# Reading a minibinder's interface with a Paenibacillus 3D domain

The surface this binder covers is mostly loops, with short stretches of strand and one face of a helix. It belongs to a 3D domain-containing protein from Paenibacillus, and it offers aromatic rings, charged side chains and exposed backbone.

Target sequence: MSIGLNAVNGIPPNEPTQPAEKSSQVTGKSAKEDVWTTYEATAYIALCSEGCSGWTYTELDVRNTITHEGRRVVAVDKRVIPLHTPLTIRLADGTEIAAIAEDTGSLIKGRKLDVLVASEKEARQFGRQKVRVKIDN

Starting 65-residue minibinder: QPEIAHIRVRRISPDTWEVQVETERGTRLFYFPATLSKREAIRRAIEEMRKENPNIHFHIRPWDN

Structure prediction before any mutation:
């Protein structure tokens, strides 16, 4: 039941095809200095029984989560930080949050951002604070 | 793309809730009697906004932020 293929597999797609492999070493390249920029941060909730739907500007469902792909959802000014951009937020107490820009807000302009949280209590505890932001690429 | 509006609510007097709805087009203010609960004041403001724009999402921010 085996079928011998006398195949013409001399026609791989002929693409560049086989450059020799090279297991050449790659010297680790430049570590770039991280650029941290100061932002003013607040917090918000996206789901409420009063009729908040739990969806972001990029149409993520955040009814049962405050994260996307392991990163905290944040609202940004999309002219300053493009949507879908991963970033790291260092809070005033030194905590770092891995975040991703998937939302907007009418008062979130310039170097402001809004951190999605799960309750009004958490939003009040977050408060308004200066934070450091690094774009993660 | 849906419109995102932010809601803040506060008691501005013993008798009155103020509900602020911030949108990209500007801020709308609603006033309800304090005989309503905070949740009911918010719900009514949302209902009014949806009559004008059915494709709108609401997020809540604390007033003091």
């Amino acid at each position: 039941m085996s079928i011998g293929l006398n195949a013409v597999n001399g026609i791989p797609p002929n693409e560049p095809t086989q450059p020799a492999e090279k297991s050449s070493q790659v010297t680790g390249k430049s570590a770039k200095e991280d650029v941290w920029t100061t932002y003013e941060a607040t917090a918000y909730i996206a789901l409420c029984s009063e009729g908040c739907s739990g969806w972001t500007y990029t149409e993520l469902d955040v009814r049962n989560t405050i994260t996307h792909e392991g990163r905290r959802v944040v609202a940004v000014d999309k002219r300053v930080i493009p949507l879908h951009t991963p970033l790291t937020i260092r809070l005033a107490d030194g905590t770092e949050i891995a975040a991703i820009a998937e939302d907007t807000g009418s008062l979130i302009k310039g170097r402001k951002l809004d951190v999605l949280v799960a309750s009004e209590k958490e939003a009040r505890q977050f408060g308004r604070q200066k934070v450091r932001v690094k774009i993660d690429n | 793309q849906p419109e995102i509006a932010h809601i803040r609510v506060r008691r501005i007097s013993p008798d009155t809730w103020e509900v602020q709805v911030e949108t990209e087009r500007g801020t709308r203010l609603f006033y309800f009697p304090a005989t309503l609960s905070k949740r009911e004041a918010i719900r009514r403001a949302i209902e009014e906004m949806r009559k004008e724009n059915p494709n709108i999402h609401f997020h809540i921010r604390p007033w003091d932020n």

All structures and binding outcomes here are computed predictions, with no assay behind them. Each candidate edits the reference, meaning the best binder so far, beginning with the starting design.

## 1. R39E and H59R

Binder Arg39 hydrogen-bonds to target Ser49 and forms a salt bridge with Glu50. Binder His59 rests against target Tyr44 and Ala46 and hydrogen-bonds to Trp55's backbone. Is R39E with H59R a gain, a loss or neutral?

A predicted loss, with no reliable bound structure. Glutamate may repel target Glu50, but the edits' effects cannot be separated here.

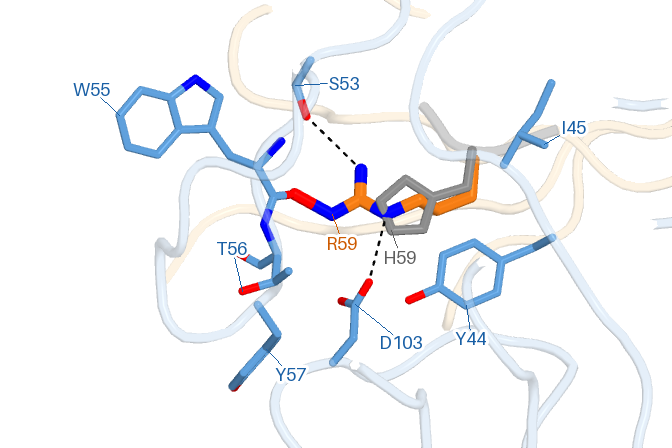
H59R, with the old side chain gray, the new one orange, and target residues including Tyr44 and Trp55 blue. These views use one predicted model apiece and draw its polar contacts as dashes; a bond that most other predictions lack is treated as absent in the text.

## 2. R39K and H59R

Binder Arg39, beside target Glu50, becomes lysine, while His59, beside target Tyr44, becomes arginine. Does this make a better or a worse binder?

A worse one, the prediction says, and its placement is uncertain. Keeping the positive charge at position 39 does not rescue the pair.

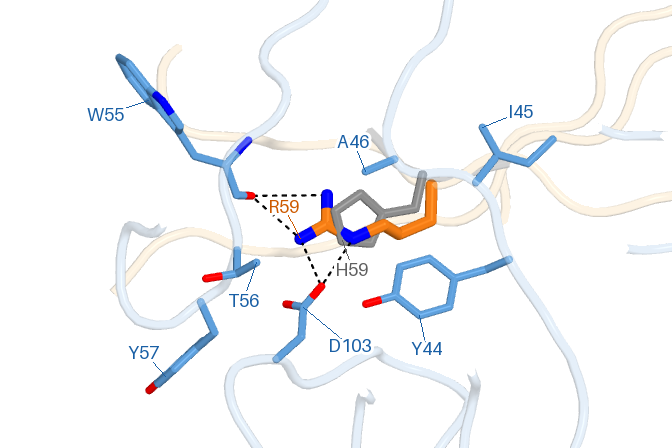
H59R near target Tyr44, Ala46 and Trp55.

## 3. I4Q

Ile4, on the binder's first strand, lies against target Tyr57. Does I4Q at least match the reference?

No, it is predicted to fall short. No dependable structure emerges, but a polar amide probably covers the aromatic ring less well than isoleucine.

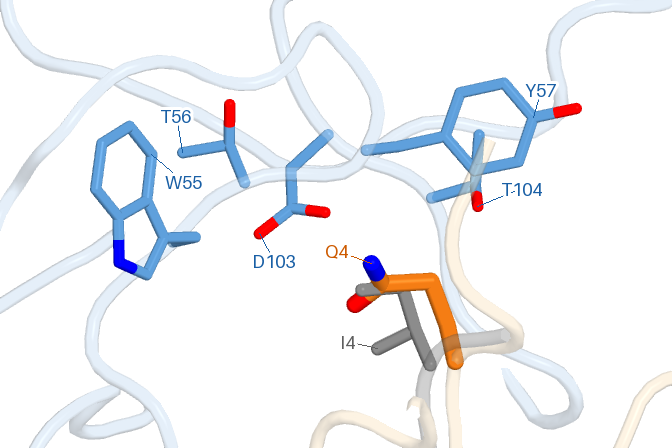
I4Q near target Trp55, Tyr57 and Thr104.

## 4. H59R

His59, on the binder's fourth strand, contacts target Tyr44, Ala46 and Trp55. Is H59R alone any cause for concern?

Yes, binding is predicted to worsen. The new contacts are unresolved, though long, charged arginine may fit poorly where a compact ring sits. This edit could account for both earlier paired losses.

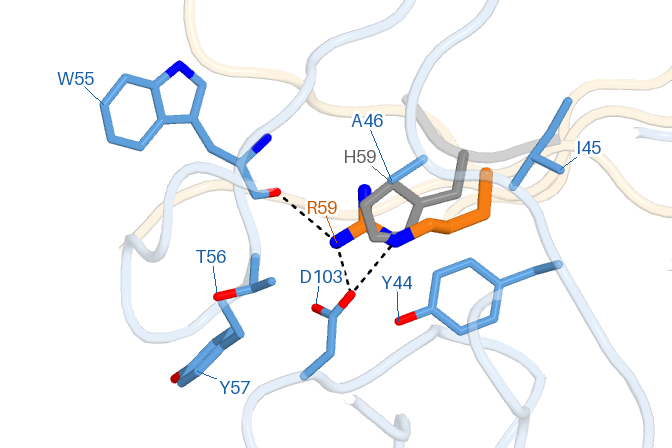
H59R among target Tyr44, Trp55 and Asp103.

## 5. I42H and I60Y

Binder Ile42 touches target Glu50. Binder Ile60 pairs backbone to backbone with target Ile45 and nestles among Ile45, Cys48, Cys52 and Glu120. Does I42H with I60Y count as gain, loss or neutral?

Loss, as computed, without a trustworthy complex. Tyrosine may crowd its site, or histidine may be too polar.

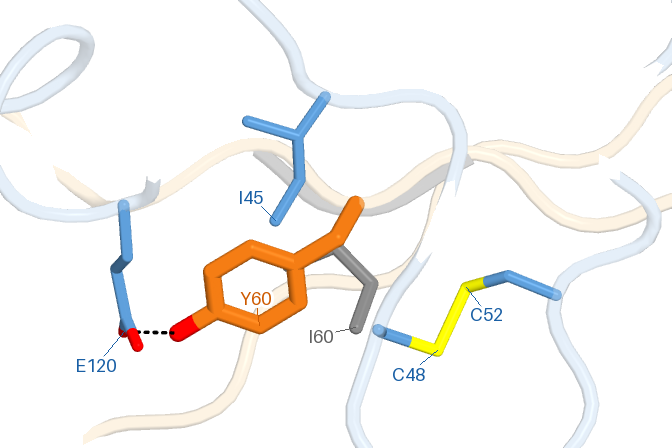
I60Y among target Ile45, Cys48, Cys52 and Glu120.

## 6. R50S and R61Y

Binder Arg50 hydrogen-bonds to target Gly51's backbone. Binder Arg61 hydrogen-bonds to target Thr42 and pairs with Asp114, close to the like-charged Arg128. Would you judge R50S with R61Y better or worse?

Worse, by prediction, with no clear binding arrangement. Losing the arginines' polar contacts may outweigh any relief from repulsion, though neither edit is tested alone.

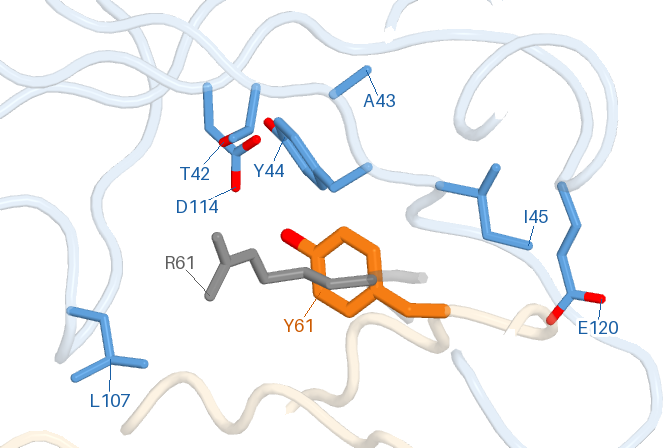
R61Y overlaid on the reference's pose, near target Thr42 and Asp114.

## 7. H59M and R61T

Binder His59 hydrogen-bonds to target Trp55, and binder Arg61 to target Thr42. Is H59M with R61T at least as good as the reference?

No, its predicted binding is weaker, and its contacts are uncertain. Methionine lacks histidine's hydrogen-bond donor and threonine lacks arginine's reach, so either could contribute.

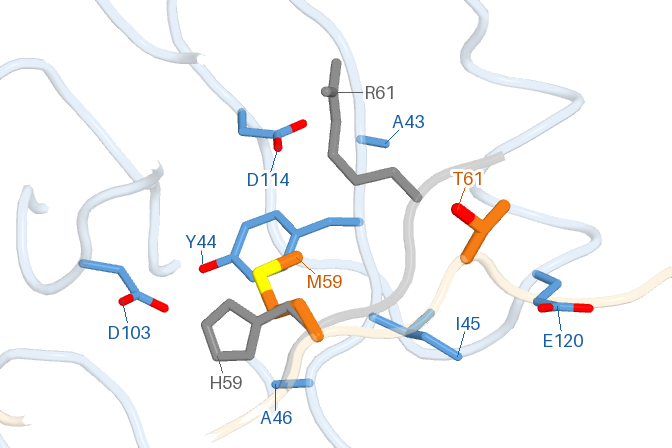
H59M and R61T overlaid on the reference's pose, near target Tyr44, Asp103 and Asp114.

## 8. H6Q

His6, on the binder's first strand, rests on target Gly105. Is H6Q any cause for concern?

No, it is predicted to enhance binding greatly, and this candidate becomes the reference. Gln6 touches target Gly105 and Leu107 and hydrogen-bonds to the backbones of Ser106 and Leu107 and the side chains of Ser106 and Asp114. Its flexible amide both donates and accepts hydrogen bonds, which likely suits this loop's exposed backbone.

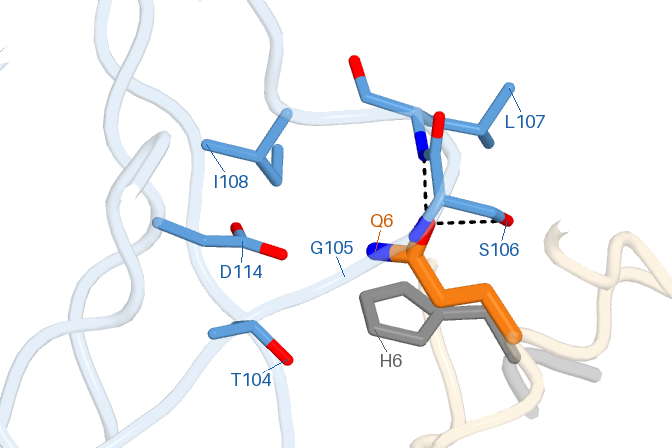
H6Q beside target Gly105, Ser106, Leu107 and Asp114.

## 9. H59W

In this reference, binder His59 still touches target Tyr44 and Ala46 but hydrogen-bonds to Asp103. Is H59W a gain, a loss or neutral?

A large predicted loss. The binder cannot be placed reliably, perhaps because tryptophan's double ring is too bulky to reproduce histidine's fit.

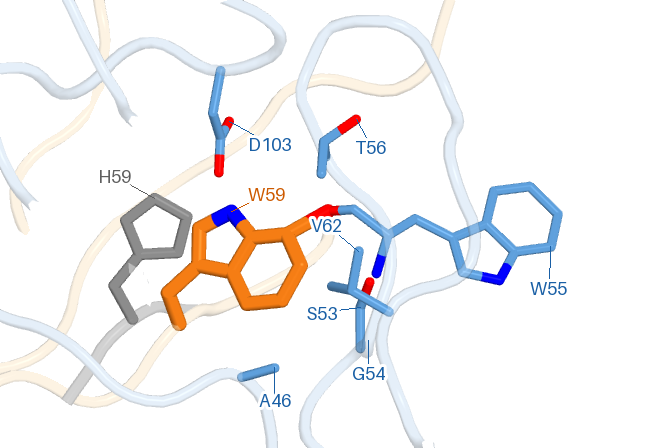
H59W near target Ala46, Trp55 and Asp103.

## 10. I42L

Ile42, on the binder's helix, leans on target Glu50. Does I42L make the binder better or worse?

Neither: predicted binding stays comparable, so the reference keeps isoleucine. Leucine, similarly sized and nonpolar, makes the same contact. Elsewhere, binder His59 gains packing against target Asp103, while binder Gln6 loses its hydrogen bond to target Asp114.

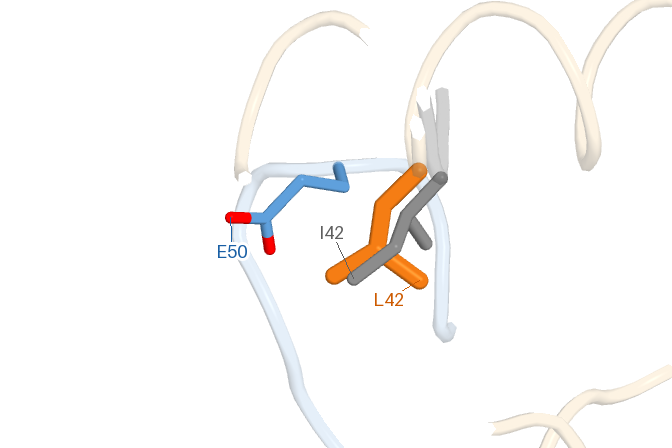
I42L beside target Glu50.

## 11. P62D

Pro62, in the binder's tail, sits against Ala123 and Arg124 of the target's helix. Does P62D clear the bar set by the reference?

No, it is predicted to fall far short, with no convincing complex. Despite the nearby arginine, this patch seems to prefer nonpolar cover to a small charged group.

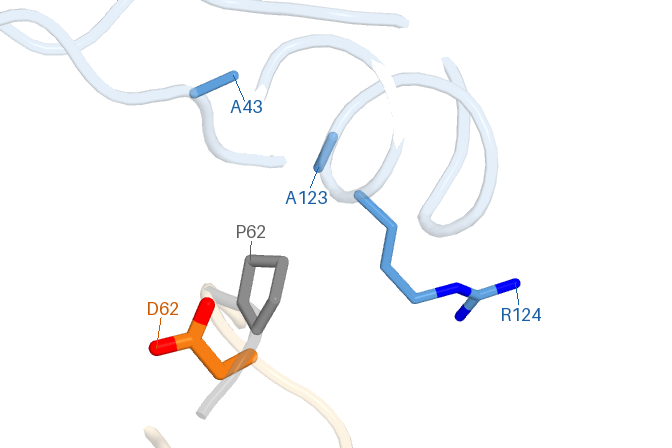
P62D overlaid on the reference's pose, near target Ala123 and Arg124.

## 12. H59R

Binder His59 contacts target Tyr44, Ala46 and Asp103. With Gln6 in the binder, should H59R worry us?

Yes, predicted binding is far worse, and the bound arrangement is unclear. Arginine could in principle pair with target Asp103, so shape appears to matter more than opposite charge.

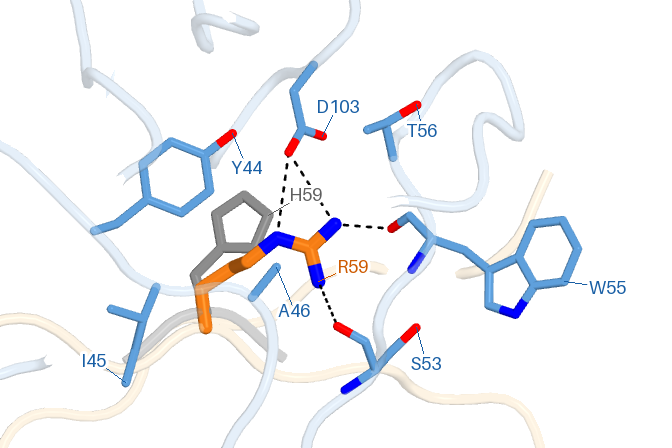
H59R near target Tyr44, Ala46 and Asp103.

## 13. H59I

H59I puts a branched hydrocarbon where binder His59 meets target Tyr44, Ala46 and Asp103. Gain, loss or neutral?

Loss, and a large one as modelled. The new contacts cannot be read, but isoleucine's side chain cannot hydrogen-bond, which may leave target Asp103 without a partner.

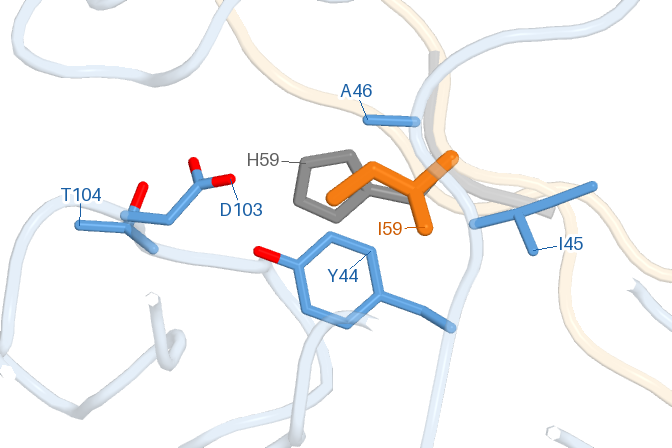
H59I overlaid on the reference's pose, near target Tyr44 and Asp103.

## 14. I46M

Ile46, on the binder's helix, covers target Glu50 and Gly51. Does I46M give a better or a worse binder?

A better one, by prediction, and the edit is carried forward. Met46 touches the same residues, while binder Lys38 loses its salt bridge to target Glu120 and binder Arg43 leaves target Glu50. These contacts do not explain the gain, though flexible methionine may follow the loop more closely.

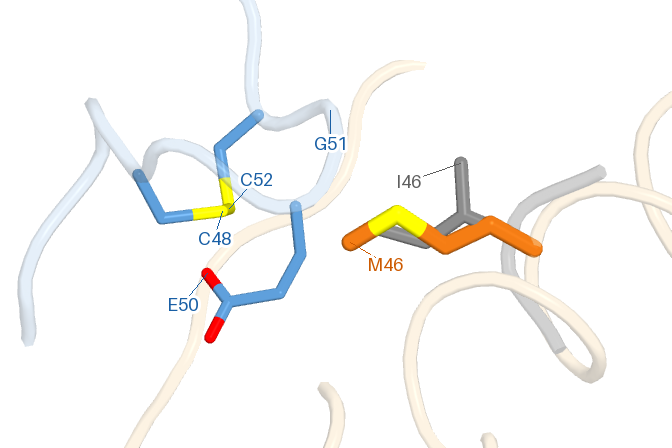
I46M beside target Cys48, Glu50, Gly51 and Cys52.

## 15. I42N

Binder Ile42 lies against target Glu50. Does I42N at least equal the new reference?

No, its computed binding is far weaker. Asn42 holds no steady target contact, and binder Gln6, Met46 and Phe58 lose interactions, although Ile4 and Lys38 gain some. A nonpolar side chain here probably helps seat the helix.

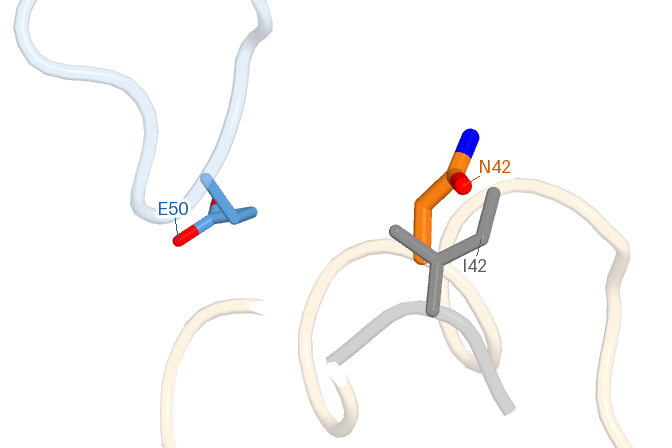
I42N beside target Glu50.

## 16. R39S

Binder Arg39 now hydrogen-bonds to target Ser49 and touches Glu50, without a salt bridge. Should R39S worry us?

No, it seems to leave predicted binding about the same, and the reference keeps arginine. Ser39 touches and hydrogen-bonds to target Glu50, suggesting that positive charge is dispensable here. Binder Arg43 returns to target Glu50, while binder Phe58 leaves target Cys52.

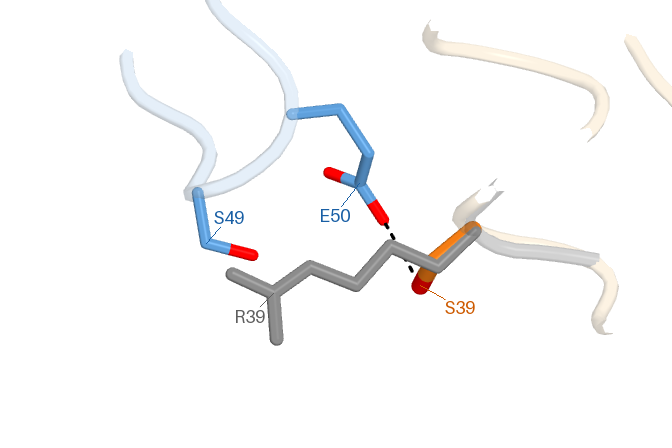
R39S beside target Ser49 and Glu50.

## 17. H59L

Binder His59 packs against target Tyr44 and Ala46 and hydrogen-bonds to Asp103. Would you call H59L a gain, a loss or neutral?

A large computed loss, with no settled placement. Leucine is near histidine in size, so filling the space without the polar ring appears insufficient.

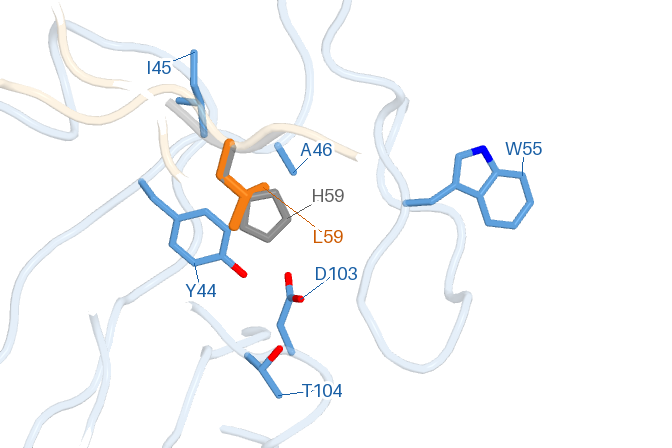
H59L overlaid on the reference's pose, near target Tyr44, Ala46 and Asp103.

## 18. I42L and P62F

Binder Ile42 touches target Glu50, and binder Pro62 touches target Ala123 and Arg124. Do I42L and P62F together make a better or a worse binder?

A better one, as predicted, and both edits are kept. Leu42 stays on target Glu50, while Phe62 spreads over target Ile45, Glu120 and Ala123. Binder Met46 also reaches target Cys48 and Cys52, and binder His59 shifts its packing from target Ala46 to Asp103. Binder Gln6 and Glu22 lose hydrogen bonds to target Asp114 and Ser106, respectively. Broader nonpolar packing is a plausible reason for the gain, but neither edit is isolated on this reference.

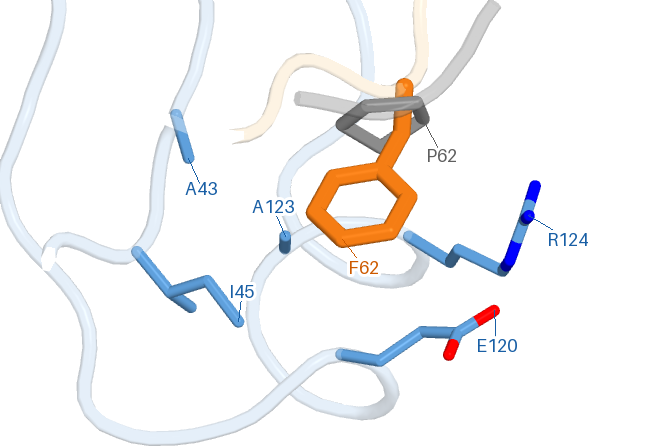
P62F near target Ile45, Glu120 and Ala123.

## What this target wants

The best design overall carries H6Q, I42L, I46M and P62F, and is predicted to bind far better than the start.

Final sequence: QPEIAQIRVRRISPDTWEVQVETERGTRLFYFPATLSKREALRRAMEEMRKENPNIHFHIRFWDN

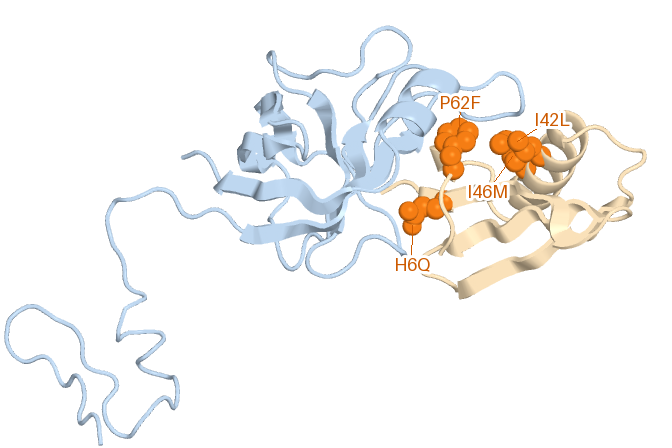
The final complex, with the target pale blue, the binder pale orange and side chains changed from the start as orange spheres.

The predictions favor well-fitted polar groups at two binder positions: glutamine at 6, against the backbone of target Ser106 and Leu107, and histidine at 59, against target Tyr44 and Asp103. Every tested replacement of that histidine fares worse. Next to it, binder Ile60 retains its backbone pairing with target Ile45.

Around these, the predictions favor nonpolar cover: isoleucine at 4 on target Tyr57, isoleucine or leucine at 42 on target Glu50, and methionine at 46 over the same loop. Phenylalanine at 62 suits the target's helix in a binder that also has Leu42. Binder position 39 accepts arginine or serine. The predictions argue against amides at 4 and 42 and aspartate at 62, while losses involving 50, 60 and 61 come only from paired edits and leave their individual needs open.